Swapping side chains on a nanobody against ribosomal protein eS6

The target was small ribosomal subunit protein eS6 from the Asgard group.

Target sequence: MKIVINDPKLGKSLQKEVSEEKIRSLIGLKIGETISGTIFEYQGYEFKISGGSDSDGVPMRPDVHGGIRKRLFVSKGPGFKPAKLKRKGIRKKKMIRGNIITEDIAQINLIITKWGKEPIFKVEKKPKEKKSKK

Starting nanobody, numbered sequentially along its chain: EVQLVESGGGLVQPGGSLRLSCTASGMDIRRRFVGWYRQAPGNQRELAATITILDILIYADSVKGRFTISRDKNTVYLQMNSLKPEDTAVYYCHLVLQGRDRGLNEYWGQGTQVTVSS

The two are predicted to dock like this:
Amino acid sequence: MKIVINDPKLGKSLQKEVSEEKIRSLIGLKIGETISGTIFEYQGYEFKISGGSDSDGVPMRPDVHGGIRKRLFVSKGPGFKPAKLKRKGIRKKKMIRGNIITEDIAQINLIITKWGKEPIFKVEKKPKEKKSKK
Amino acid sequence: EVQLVESGGGLVQPGGSLRLSCTASGMDIRRRFVGWYRQAPGNQRELAATITILDILIYADSVKGRFTISRDKNTVYLQMNSLKPEDTAVYYCHLVLQGRDRGLNEYWGQGTQVTVSS
């Protein structure tokens, strides 16, 4: 189970493994809502839920209300092949998930909206040398 | 404004029990995020137990099977059984409300000390 934290000021993201219990604490919230970072040990931070996916990788959509999977027809879109070699009447159903976090959600995408005192993007060990470029 | 009043802490021997209470004055806390965090000396504040807006009960692994969280209209409880010295901490009541002006309103109690020692 994981969260992806995006810091829009730094233009950086990190992925943090979190316990299933911590993901379950967000059940009932939806994309666009703000949460306290306290449950993830980021006291003082606030995050906006920007998206997520379930355990099968089915993405959440902010424009689909609810917490269930739905198959929606997608007659056009990226990756759809309109070639006439396809049989007539072929339309791509894409599995999508609604905008509410449920027990099946395995990844939650977050954007920092309020910064706490301790930085999330901590010291990095490797930038101590750049001379190896030549 | 919401005020959280905690009670029920104290000194207890290993294996003993305590029941913590936290009353949210003038606030119906059903269908809210409400629960208990704890902080041992030298450690970060950590989750002990919480109830979600859908009444899902969440426990830290270290307290599962020993602690039971519950609530009524304006009070959240933590029944702590089979207490261990590792449970020694300040326990904080925690309530989260959606703010009317585009934010969270996050409230903390002042904390109640629980000490498990012979």
């Amino acid at each position: 189970m994981k969260i992806v934290i995006n810091d829009p000021k730094l233009g950086k993201s990190l992925q943090k493994e979190v316990s299933e219990e911590k993901i379950r604490s967000l059940i009932g919230l939806k994309i666009g809502e703000t949460i306290s970072g306290t449950i993830f040990e980021y006291q003082g931070y606030e995050f906006k839920i920007s998206g997520g996916s379930d355990s099968d990788g089915v993405p959440m959509r902010p424009d689909v209300h609810g917490g269930i999977r739905k198959r929606l027809f997608v007659s056009k879109g990226p990756g759809f092949k309109p070639a006439k070699l396809k049989r007539k009447g072929i339309r791509k159903k894409k599995m999508i998930r609604g905008n509410i976090i449920t027990e099946d959600i395995a990844q939650i995408n977050l954007i920092i909206t309020k910064w706490g005192k301790e930085p999330i993007f901590k010291v990095e060990k490797k930038p101590k040398e750049k001379k190896s470029k030549k | 404004e919401v005020q959280l009043v905690e009670s029920g802490g104290g000194l207890v021997q290993p294996g003993g029990s305590l029941r913590l209470s936290c009353t949210a004055s003038g606030m119906d806390i059903r269908r809210r995020f409400v629960g208990w965090y704890r902080q041992a000396p030298g450690n970060q504040r950590e989750l002990a137990a919480t109830i979600t807006i859908l009444d899902i009960l969440i426990y830290a692994d270290s307290v599962k099977g020993r602690f039971t969280i519950s609530r009524d209209k304006n009070t959240v409880y933590l029944q702590m059984n089979s207490l261990k010295p590792e449970d020694t901490a300040v326990y904080y009541c925690h309530l989260v409300l959606q703010g009317r002006d585009r934010g969270l309103n996050e409230y903390w109690g002042q904390g109640t000390q629980v000490t498990v020692s012979s």

Every structure and binding outcome here is a computed prediction, with no measurement behind it.

Mutant 1. Swapping F to W at position 33 in CDR1 and T to Q at position 52 in CDR2 gave a weaker predicted binder than the starting design, the first incumbent. Neither sequence settled into a reliable pose, so contacts could not explain the drop. Both side chains grew, and their effects could not be separated.

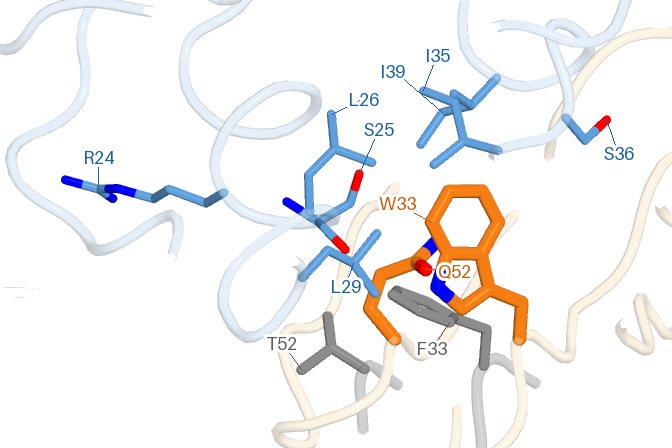
The swaps F to W at 33 and T to Q at 52 near target R24, S25, L26, L29, I35, S36 and I39, with old side chains gray, new ones orange and target residues blue. The close-ups each come from a single predicted structure, whose polar contacts are dashed; the discussion ignores those that don't recur across predictions.

Mutant 2. Computed against the incumbent, I to E at position 58 came out worse for binding. It put a negative charge in place of a hydrophobic CDR2 side chain. With the pose uncertain before and after, no particular contact could be blamed.

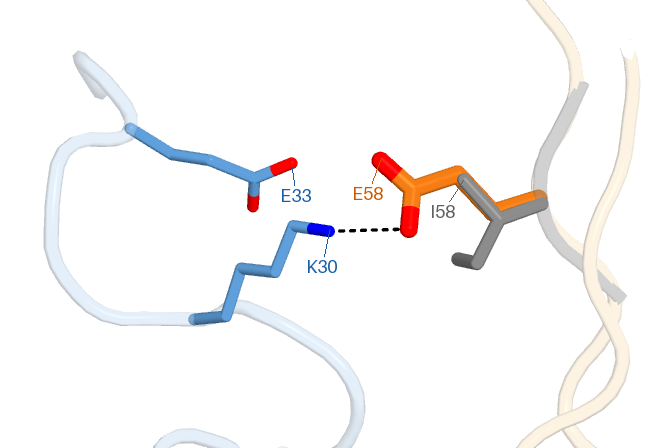
I to E at 58 with target K30 and E33, the old binder laid onto the new pose.

Mutant 3. With L to F at position 104, the binder's predicted hold on the target loosened. This CDR3 residue stayed hydrophobic but became larger and flatter. There was still no dependable pose to show why that hurt.

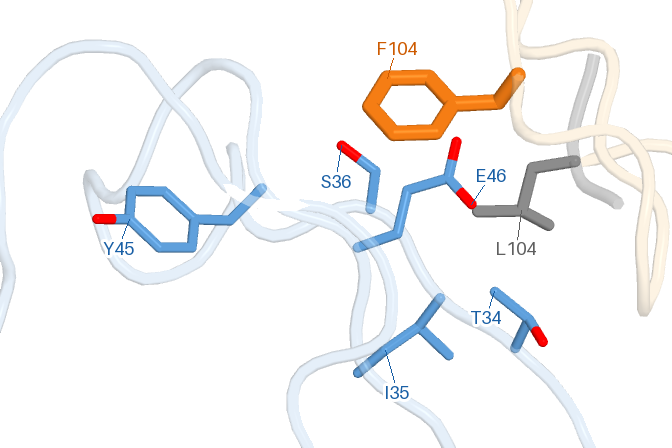
L to F at 104 with target T34, I35, S36, Y45 and E46.

Mutant 4. In the mutant carrying R to S at position 30 and Q to E at position 98, the modelled interaction was weakened. Removing a positive charge from CDR1 and adding a negative one to CDR3 both made the binder more negative. Neither swap could be singled out, and the pose remained unresolved.

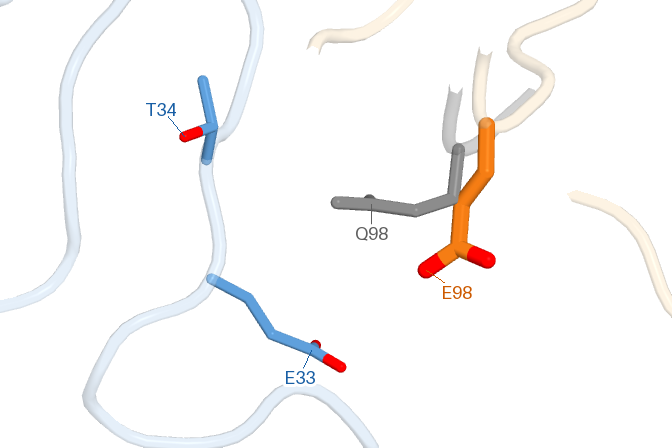
Q to E at 98 with target E33 and T34.

Mutant 5. Swapping Q to R at position 98 produced a far stronger predicted binder, which became the incumbent. A credible pose appeared for the first time, with the binder's R98 just grazing target E33 and T34. Attraction between arginine and the acidic E33 may have helped, which would also fit the poor showing of the mutant containing E98. So light a contact did not, however, explain the size of the gain.

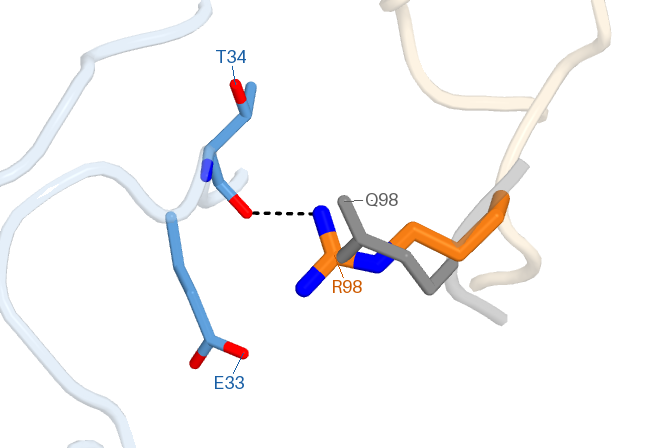
Q to R at 98 with target E33 and T34.

Mutant 6. The pairing of L to N at position 57 with G to L at position 103 was computed to bind far worse than the incumbent. The binder's L57, in CDR2, had made a backbone hydrogen bond to target R24, while G103, in CDR3, had brushed target E46. The mutant had no reliable pose. A backbone bond does not require leucine, but either swap could have disturbed the shape of its loop.

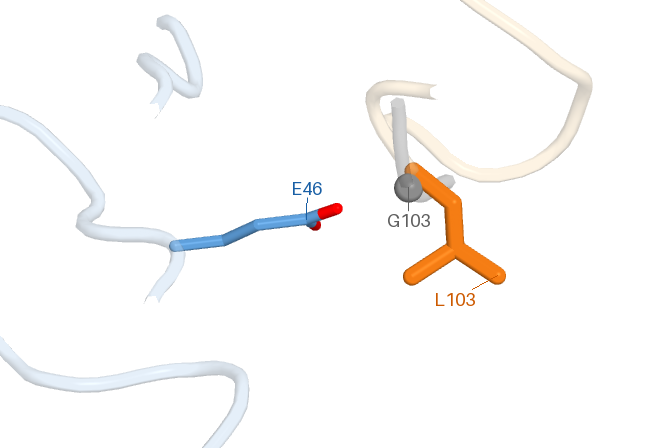
G to L at 103 with target E46, the mutant laid onto the earlier design's pose.

Mutant 7. With G to F at position 103 alone, the predicted grip loosened sharply. The glycine's faint contact with target E46 gave way to an uncertain pose, showing that a swap here could do the damage by itself. Glycine takes little room and allows backbone angles that other residues resist, and either property may have mattered.

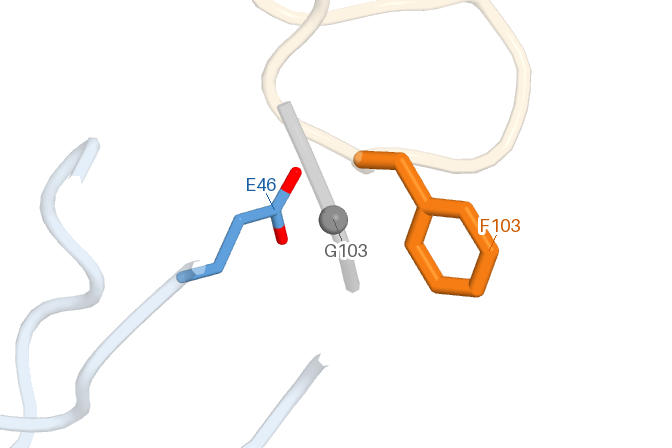
G to F at 103 with target E46, the mutant laid onto the earlier design's pose.

Mutant 8. In the mutant with Y to N at position 59, the modelled interaction was essentially preserved, and the incumbent stayed. Both the tyrosine and the asparagine made only glancing contact with target E21. This CDR2 position apparently lay at the rim of the interface, where the aromatic ring contributed little.

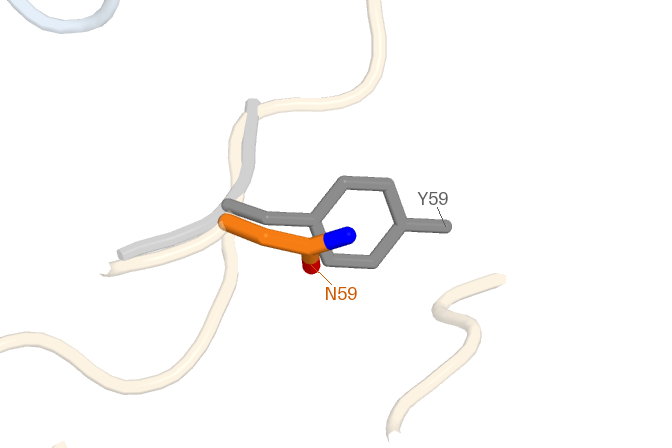
Y to N at 59, with no target residue close enough to be drawn.

Mutant 9. Swapping G to Y at position 103 left a much weaker predicted binder. Glycine's slight touch on target E46 was again replaced by an unresolved pose. Tyrosine's hydroxyl could in principle hydrogen-bond to a glutamate, yet it brought no rescue. Every mutant with a bulky residue here had fared badly, suggesting a need for smallness or backbone freedom.

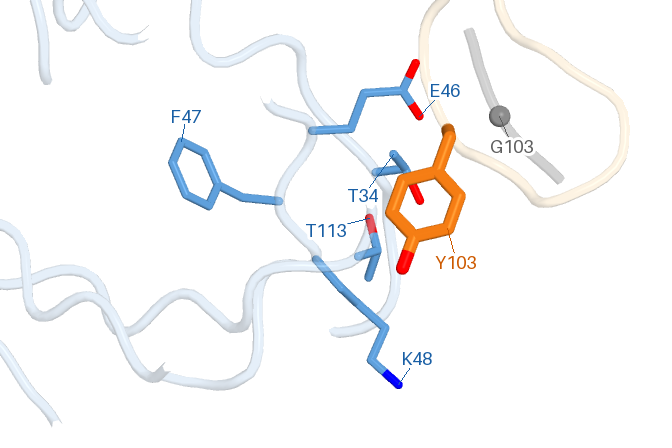
G to Y at 103 with target T34, E46, F47, K48 and T113, the mutant laid onto the earlier design's pose.

Mutant 10. Computed against the incumbent, I to R at position 56 was strongly negative for binding. The CDR2 isoleucine had rested against target I27, a simple hydrophobic pairing, and with arginine the pose became unreliable. A long, charged side chain probably suited that surface poorly, especially with the target's positive R24 nearby.

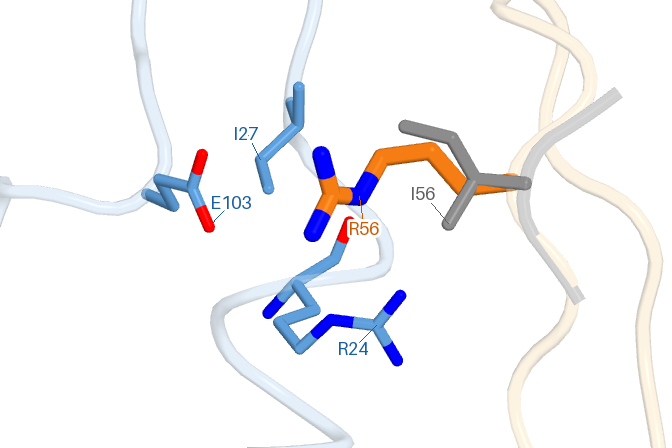
I to R at 56 with target R24, I27 and E103, the mutant laid onto the earlier design's pose.

Mutant 11. Once T to D at position 52 was present, the predicted hold slackened greatly. The binder's threonine had nestled against target S25, whereas the aspartate mutant could not be placed with confidence. Burying a charge may have been too costly. The earlier glutamine, though tested alongside another swap, was also consistent with a preference for compact threonine.

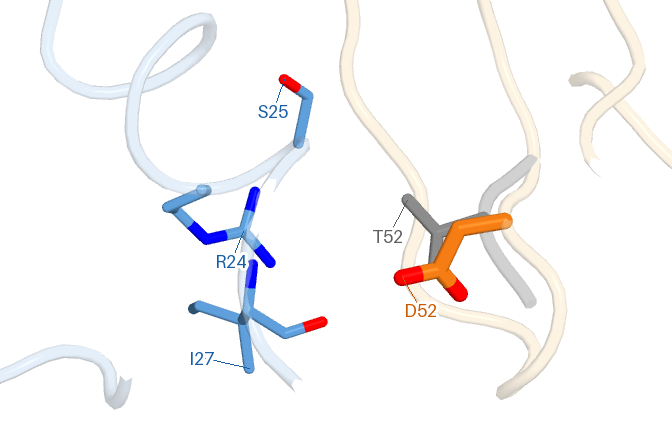
T to D at 52 with target R24, S25 and I27, the mutant laid onto the earlier design's pose.

Mutant 12. In the mutant with L to F at position 54, the modelled interaction was strengthened, and this sequence became the incumbent. The CDR2 leucine had covered target I27 and G28. Phenylalanine kept those contacts and reached target L29, which the binder's F33 stopped touching. A broad ring plausibly fitted well over a glycine flanked by hydrophobic residues, since glycine leaves an open surface to lie against.

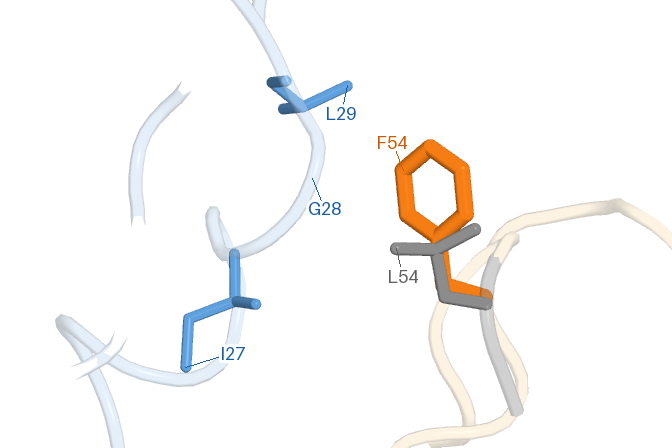
L to F at 54 with target I27, G28 and L29.

Mutant 13. Swapping F to S at position 54 made the predicted binder far weaker. The ring's packing against target I27, G28 and L29 went, and no trustworthy pose remained. Small, polar serine presumably could not cover this patch. The order of phenylalanine, then leucine, then serine pointed to a need for hydrophobic bulk.

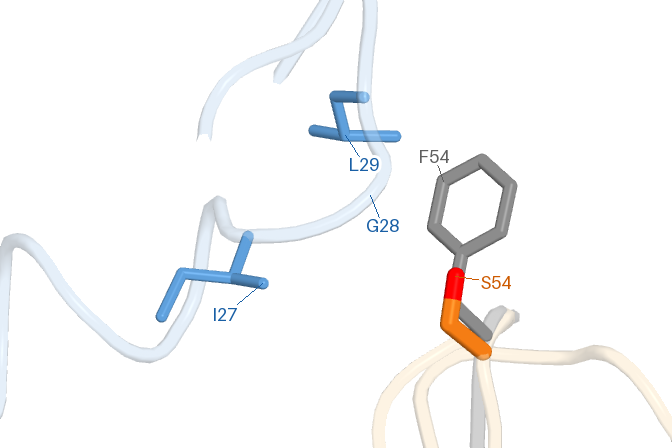
F to S at 54 with target I27, G28 and L29.

Mutant 14. For L to N at position 104, the computed outcome was a large loss in binding. The binder's leucine had lain against target T34, I35, S36 and E46, with a backbone hydrogen bond to E46. Asparagine is similar in size but polar, and it left the pose in doubt. Since phenylalanine had also done worse, albeit in the starting design, both leucine's shape and its hydrophobicity seemed to count.

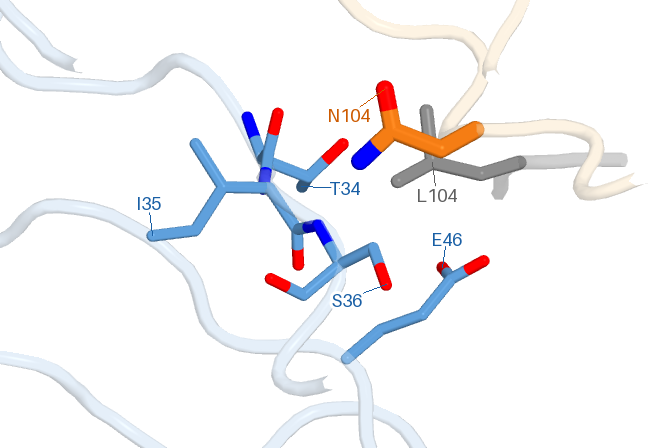
L to N at 104 with target T34, I35, S36 and E46.

Mutant 15. With F to L at position 33 and I to V at position 58, the predicted hold tightened, and both swaps passed into a new incumbent. The binder's F33 had leaned on target S25, whereas L33 made no consistent contact. V58 packed against target E21, R24 and S25, just as isoleucine had. Smaller side chains may have let the surfaces settle together, but the contacts did not explain the gain, and neither swap was tested alone.

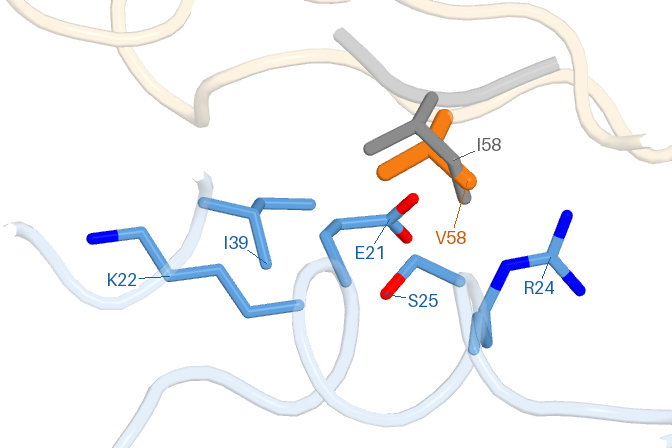
I to V at 58 with target E21, K22, R24, S25 and I39.

Mutant 16. In the mutant with E to G at position 106, the modelled interaction was greatly weakened. The CDR3 glutamate had hydrogen-bonded to target S36 and T38, whose hydroxyl groups are natural partners for a carboxylate. Glycine offered no side chain, and the pose became uncertain. Lost hydrogen bonds were the likely cause, perhaps compounded by a floppier loop.

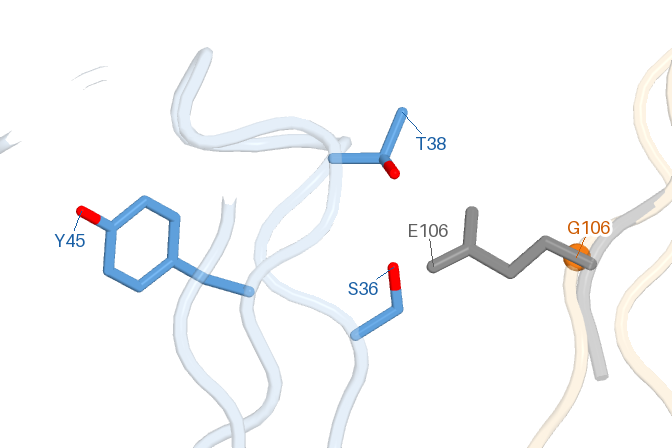
E to G at 106 with target S36, T38 and Y45, the mutant laid onto the earlier design's pose.

Mutant 17. Swapping I to V at position 56 gave about the same predicted binding as the incumbent, which was retained. Valine kept the contact with target I27 and also met target R24, to no evident benefit. Unlike arginine, it conserved the branched, hydrophobic character that this spot seemed to need.

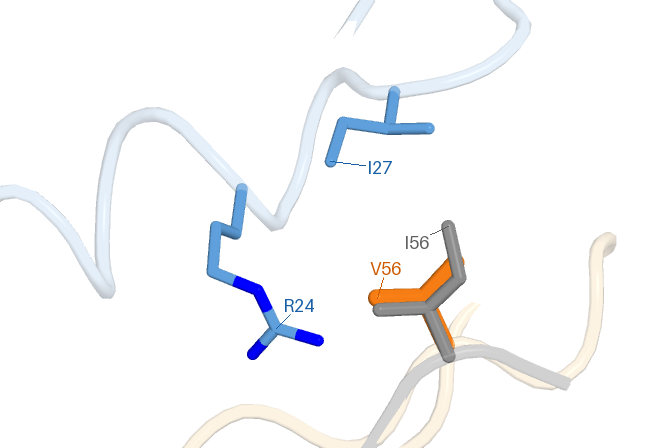
I to V at 56 with target R24 and I27.

The best design overall was mutant 15, with a confidently modelled interface and far better predicted binding than the start. It carried F to L at 33, L to F at 54, I to V at 58 and Q to R at 98.

Final sequence: EVQLVESGGGLVQPGGSLRLSCTASGMDIRRRLVGWYRQAPGNQRELAATITIFDILVYADSVKGRFTISRDKNTVYLQMNSLKPEDTAVYYCHLVLRGRDRGLNEYWGQGTQVTVSS

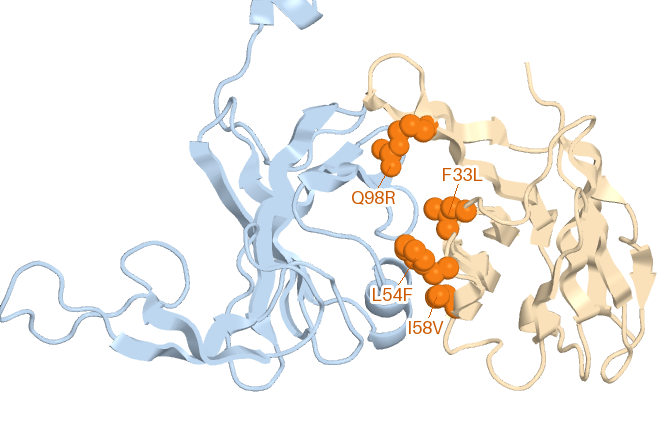
The whole final complex, with the target pale blue, the binder pale orange and the side chains that differ from the start as orange spheres.

The predictions favored a largely hydrophobic CDR2 against the target's stretch from E21 to L29. That meant an aromatic ring at binder position 54 over target G28 and L29, isoleucine or valine at 56 against I27, and compact threonine at 52 against S25. Binder V58 packed against target E21, R24 and S25, and L57 made a backbone hydrogen bond to R24.

In CDR3, they favored leucine at 104 against target T34, I35, S36 and E46, and glutamate at 106 to hydrogen-bond with S36 and T38. Glycine at 103 and arginine at 98 were also preferred, although neither was among the main final contacts.

Other binder residues supported the modelled interface but were never varied. Y37, H94 and W108 packed against target T38, while Y37 and L47 met target I39. Y37 also hydrogen-bonded to the backbone of I39, and K64 formed a salt bridge with target E21.

The predictions argued against bulk at binder position 103, aspartate at 52, arginine at 56, glutamate at 58, small polar residues at 54 or 104, a ring at 104, and removing the side chain at 106.